Tuning a nanobody against a DUF1318 domain-containing protein

The site on this target, a DUF1318 domain-containing protein from Enterobacterales, posed a problem of mixed chemistry. Across two helical stretches and the loop between them, greasy side chains lay among acids, bases and amides. A binder covering such a surface has to displace water without leaving polar groups stranded.

The target sequence, possibly one domain of a larger protein: MKAIYAGITAFFLLFSSASWALTLQDAKRQGLVGETLSGYLAPVNESAQAKEFADKINQARLEQYKKVAEQNGLRTEDVAKMAGKKLIDRAPSGEYVKGINGLWLKK

The starting nanobody: EVQLVESGGGLVQAGGSLRLFCAASGFPFSSYNMAWLRQAPGKRREWVALILTQDWTFYADSVKDRFTISRDNAKNTVSLQMNSLKPEDTAIYFCARIDGRRVTLWGQGTQVTVSS

Backbone model:
């Protein structure tokens, strides 16, 4: 509940302060990957580098979303979608986000 | 006294809208997840909507995109906006305080009746 929400927030903050977090910020700013409404990163240009990077981050995100879902009696997909909405809302100018229609938009 | 009091129920035509309110007292409201549940005649009480302390919202599939749960921590209230109402939405609606997966406090309920 409160700890679960704080856990999601802390998870994203830890990514921002670790070497993965620095790489993730650069990857988003460069348009390599972007946030989606599903709650998972997607490659913007479908390069192997972008896909591998997104897959690593998404694996960690999936495990966290599963934990939150189990603790609250929710479906993992629904937790992920709510996280995606928040991540897109918070995305800074210049980053790519993927809308409901599957099109990339630059904030 | 520790309690939840629902209001705003009534009779409404199909396709109409209704807003339910729940006033909380006697506990630190902003520290708890809150939910709406409902019980239709002859059926088990079912989950409708959940709102977490950080305003994340979750809905049962049957009400998604028609109902909106919200909270006001300054007024210790949670509300449920119900749009595009169907006869199947007829039920007693209960406000609930949640801890993990458990309801830890119930309101008395408010009747919503949707006529065709």
């Amino acid at each position: 509940m409160k700890a679960i929400y704080a856990g999601i927030t802390a998870f994203f903050l830890l990514f921002s302060s670790a070497s993965w977090a620095l790489t993730l910020q650069d990857a988003k700013r460069q348009g390599l990957v972007g946030e989606t409404l599903s709650g998972y990163l997607a490659p913007v240009n479908e390069s192997a580098q972008a896909k591998e990077f997104a897959d690593k981050i998404n694996q960690a995100r999936l495990e966290q979303y599963k934990k939150v879902a189990e603790q609250n009696g929710l479906r993992t997909e629904d937790v992920a979608k709510m996280a995606g909405k928040k991540l897109i809302d918070r995305a800074p100018s210049g980053e790519y986000v993927k809308g409901i229609n599957g099109l990339w938009l630059k904030k | 006294e520790v309690q939840l009091v629902e209001s705003g129920g009534g009779l409404v035509q199909a396709g109409g809208s209704l807003r339910l309110f729940c006033a909380a007292s006697g506990f630190p409201f902003s520290s708890y997840n809150m939910a709406w549940l409902r019980q239709a005649p002859g059926k088990r009480r079912e989950w409708v909507a959940l709102i977490l302390t950080q305003d994340w919202t979750f809905y049962a599939d049957s009400v998604k995109d028609r109902f909106t749960i919200s909270r006001d921590n300054a007024k210790n209230t949670v509300s449920l906006q119900m749009n595009s109402l169907k006869p199947e939405d007829t039920a007693i609606y209960f406000c609930a305080r949640i801890d993990g997966r458990r309801v830890t406090l119930w309101g008395q309920g408010t009747q919503v009746t949707v006529s065709s």

All structures and shifts in binding below came from computation, and none was checked at the bench. Numbering runs sequentially along each chain, with no antibody scheme. Every swap was made in the nanobody and compared with the working design, meaning the best sequence up to that point.

The first mutant, F58W in CDR2, was expected to reduce affinity. It exchanged a phenyl ring for a larger indole. Neither the starting nanobody nor the mutant could be placed reliably on the target, so no particular contact could be blamed.

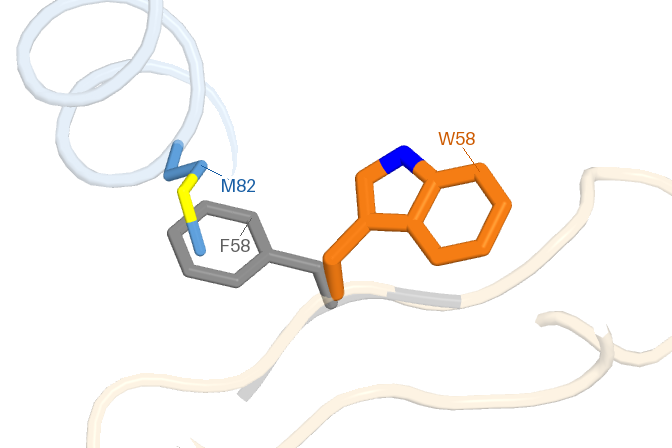
F58W near target M82, with the old binder laid onto the new pose, the old side chain gray, the new one orange and target residues blue. Each close-up shows one of several predicted models, with close polar atoms joined by dashes; a bond that most other predictions lack is treated as absent in the text.

With W56V, also in CDR2, computed binding went down. Valine offered much less hydrophobic surface than tryptophan, though the docking was uncertain with either residue.

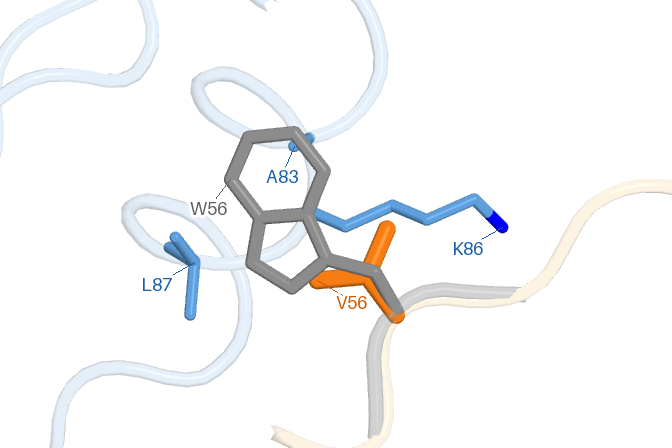
W56V with target A83, K86 and L87, the old binder overlaid on the new pose.

T53K left computed binding about the same. The lysine added length and a positive charge to CDR2 but found no consistent partner on the target, and the swap was not kept.

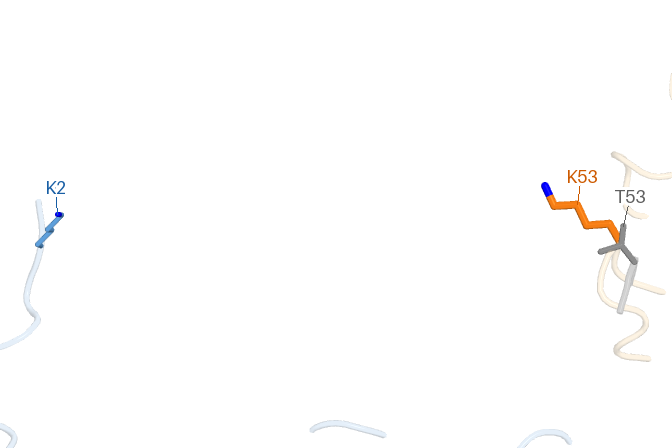
T53K with target K2.

In CDR3, I98F lowered computed binding. Trading a branched aliphatic side chain for an aromatic one left the nanobody's placement unresolved.

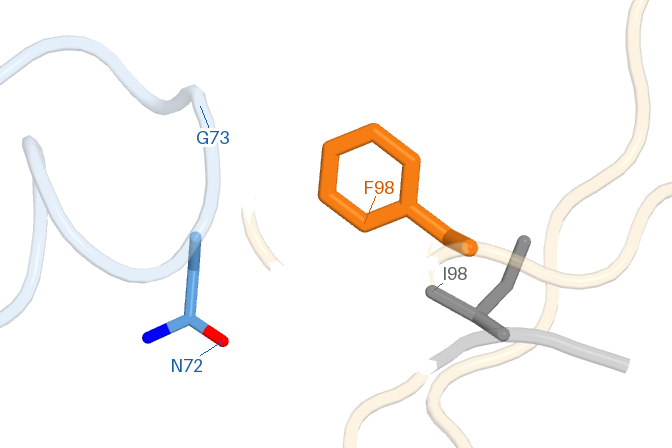
I98F with target N72 and G73.

W56L was expected to reduce affinity. Leucine kept this CDR2 position greasy and was larger than valine, but it lacked tryptophan's flat face, and no dependable complex emerged.

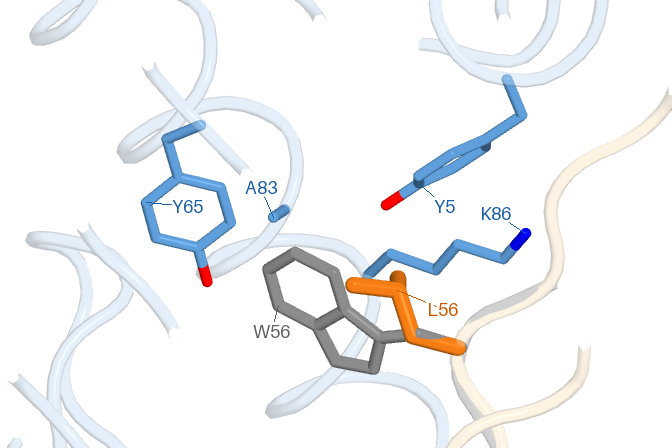
W56L with target Y5, Y65, A83 and K86, the old binder overlaid on the new pose.

F58Q sent computed binding down. A flexible polar amide replaced the CDR2 ring, and the docking remained too doubtful to show what had been lost.

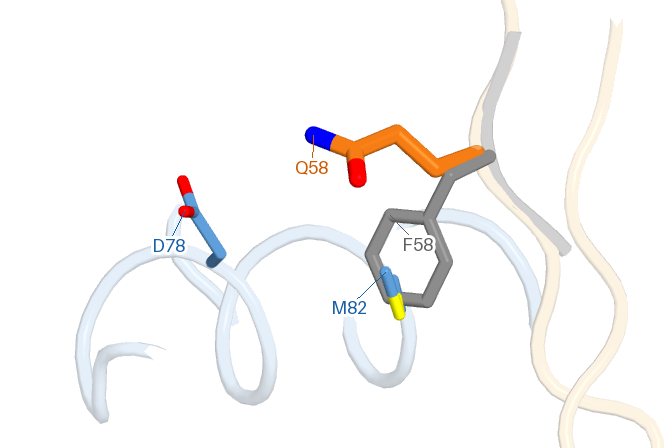
F58Q with target D78 and M82, the old binder overlaid on the new pose.

For F58V, the prediction was weaker affinity. The complex was still unsettled, but the result suggested that being hydrophobic was not enough at this position.

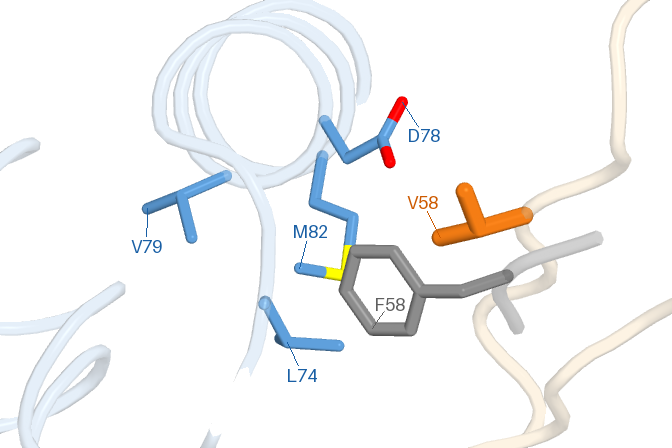
F58V with target L74, D78, V79 and M82.

F58Y was expected to reduce affinity. Tyrosine preserved the ring and added only a hydroxyl, and there were no trustworthy contacts to explain the cost.

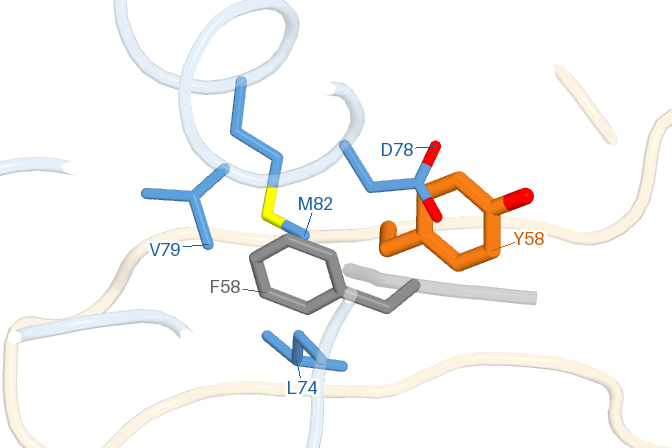
F58Y with target L74, D78, V79 and M82.

After F58I, computed binding fell. Isoleucine supplied more hydrocarbon than valine, yet it too lacked a ring and gave no clear binding orientation.

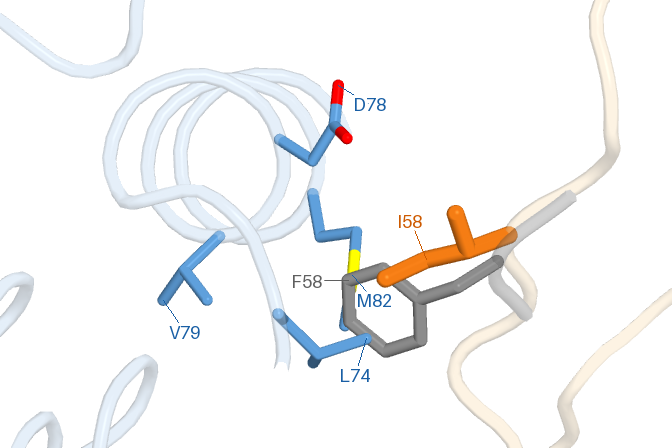
F58I with target L74, D78, V79 and M82.

W56Y lowered computed binding. The placement stayed uncertain, although a smaller aromatic group was apparently no substitute for the indole. The starting sequence remained the working design.

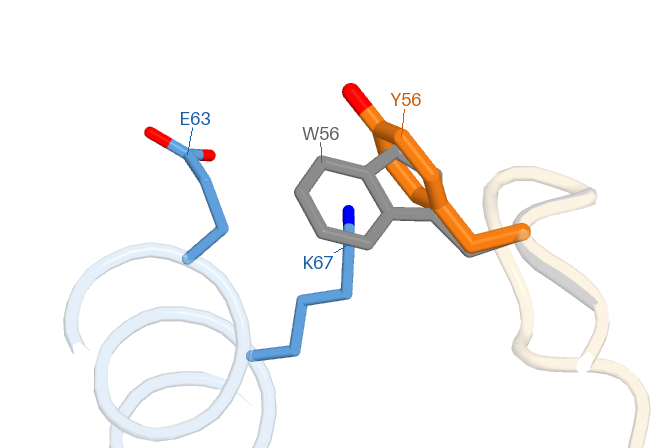
W56Y with target E63 and K67, the old binder overlaid on the new pose.

With Q54N, computed binding went up sharply. The swap shortened a CDR2 amide side chain by one methylene. N54 made no lasting contact with the target, so direct interactions did not explain the gain, and an effect on loop shape was only a possibility. This mutant became the working design.

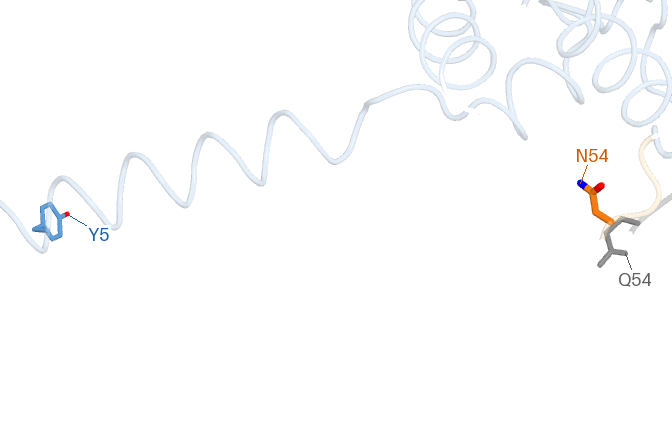
Q54N with target Y5.

L52V was expected to reduce affinity greatly. In the working design, L52 of CDR2 only grazed target N72, but with the shorter, beta-branched valine the nanobody could no longer be docked reliably. Leucine seemed to matter more than its light contact implied.

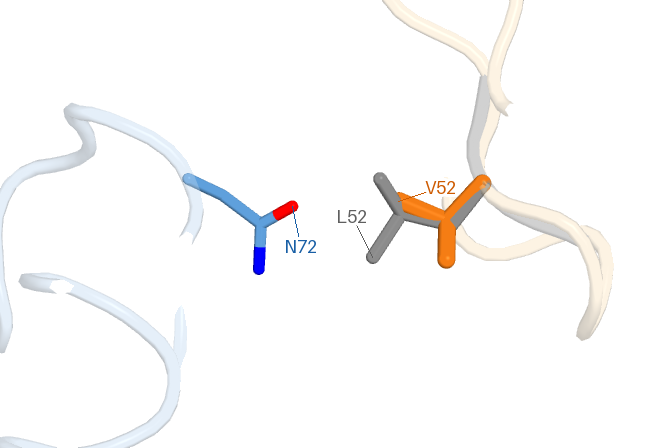
L52V with target N72, the mutant overlaid on the earlier design's pose.

L52W drove computed binding far down. A bulky indole replaced the leucine that had brushed target N72, and the orientation again became uncertain. Going larger had fared as poorly as going smaller, which pointed to a need for a particular shape.

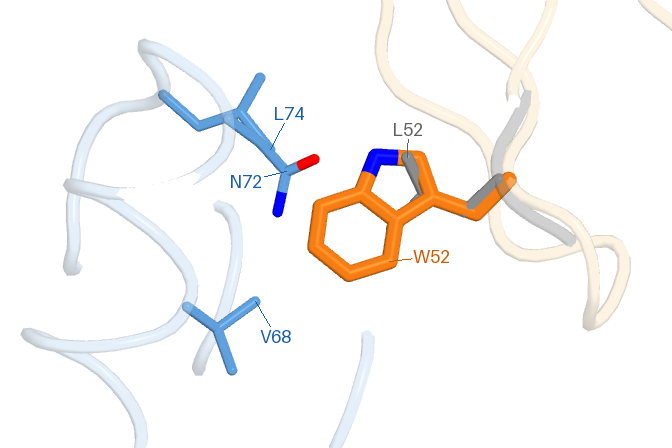
L52W with target V68, N72 and L74, the mutant overlaid on the earlier design's pose.

I98R was expected to enhance affinity greatly. Isoleucine at this CDR3 position had made no consistent target contact, whereas arginine formed a hydrogen bond to the backbone of target N72. A long side chain tipped with donors suits the end of a helix, where backbone carbonyls often lack partners. Neither isoleucine nor the phenylalanine tried earlier could donate such a bond, which plausibly explained the difference. R98 joined N54 in the working design.

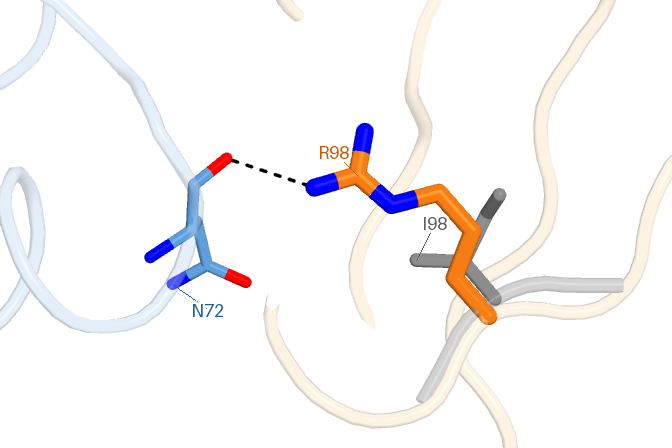
I98R with target N72.

T57V made no real difference to computed binding. Threonine and valine are similar in shape, and both only skimmed target M82 from CDR2, so the hydroxyl probably mattered little. The working design kept T57.

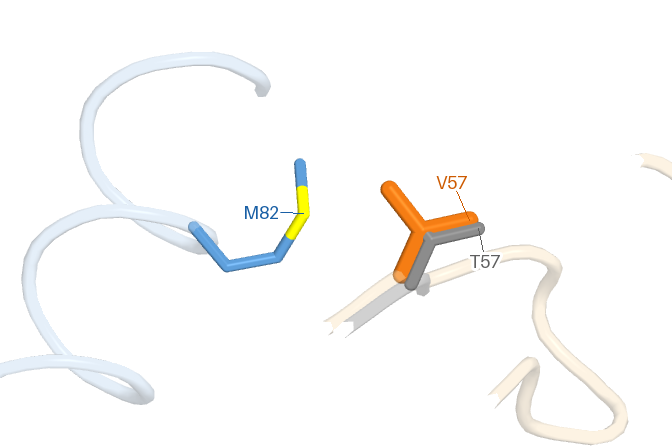
T57V with target M82.

With L52Y, computed binding dropped steeply. Leucine's light touch on target N72 gave way to an ill-defined complex. As with tryptophan, a rigid ring may have fitted the available space poorly.

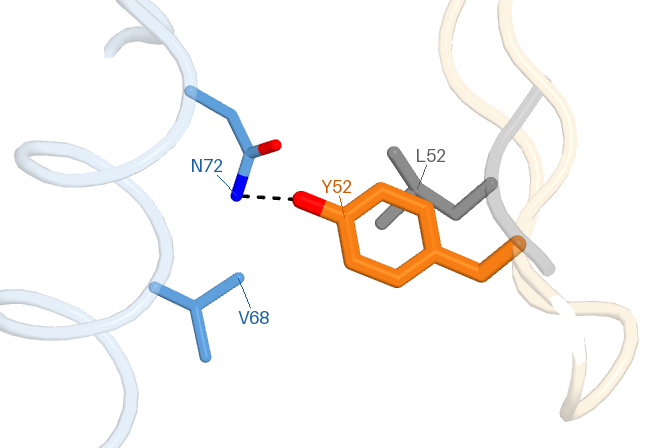
L52Y with target V68 and N72.

L52Q was expected to reduce affinity by a wide margin. Glutamine could in principle have hydrogen bonded with target N72, which leucine merely brushed, but no reliable docking survived. Together, the swaps here suggested that leucine's shape and greasiness helped hold the binding surface in place.

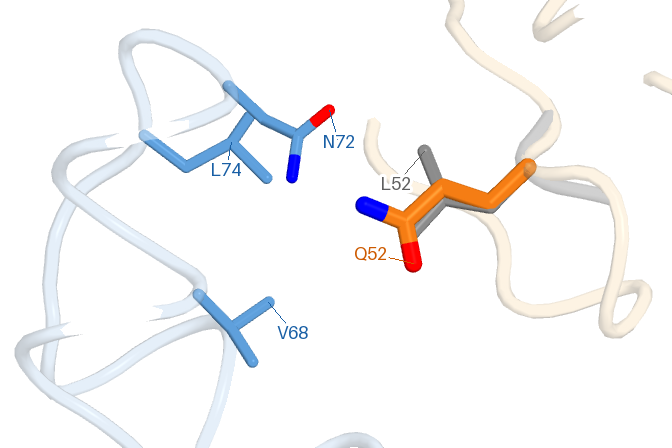
L52Q with target V68, N72 and L74, the mutant overlaid on the earlier design's pose.

The best design overall carried Q54N and I98R. Its computed binding was far above that of the start, and its interface was predicted with confidence.

Its sequence: EVQLVESGGGLVQAGGSLRLFCAASGFPFSSYNMAWLRQAPGKRREWVALILTNDWTFYADSVKDRFTISRDNAKNTVSLQMNSLKPEDTAIYFCARRDGRRVTLWGQGTQVTVSS

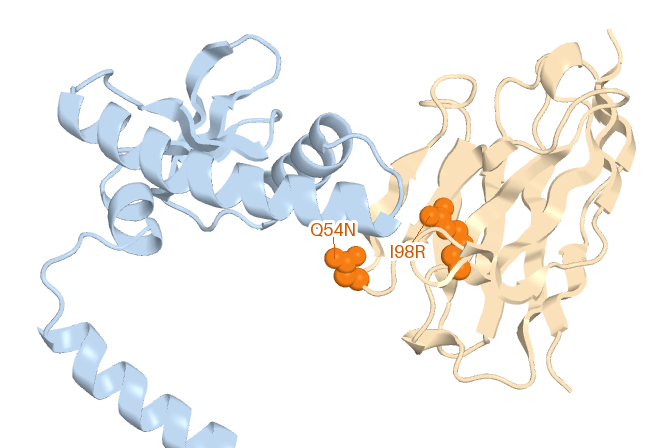
The whole final complex, with the target pale blue, the nanobody pale orange and the side chains changed by Q54N and I98R as orange spheres.

In that model, CDR2 covered the greasy part of the site. Nanobody F58 rested against target L74, D78, V79 and M82, nanobody W56 lay along target M82, A83 and K86, and nanobody L50 leaned on target L74. This packing offered a likely reason why every replacement of W56 or F58 lost ground, although those swaps were made before the docking had settled.

Polar contacts completed the interface. Target N72 formed hydrogen bonds with N33 of CDR1 and, through its backbone, with R98 of CDR3. Nanobody R101 made a salt bridge with target E70, hydrogen bonded to its backbone and sat against target N72 and G73. In the nanobody framework, D61 paired with target R75, while K64 lay near target K81, a possible repulsion that went untested.

For this target, then, the predictions favored a binder with tryptophan at 56 and phenylalanine at 58, backed by leucine at 50, over the hydrophobic patch. Around the helix end and loop they favored arginine's reach and hydrogen bond donors at 98, alongside the unchanged amide at 33, arginine at 101 and acid at 61. They also preferred leucine at 52 and the shorter amide at 54, despite little or no direct contact. What they argued against was phenylalanine at 98, reshaping or removing either CDR2 ring and, most strongly, putting a smaller, aromatic or polar side chain at 52.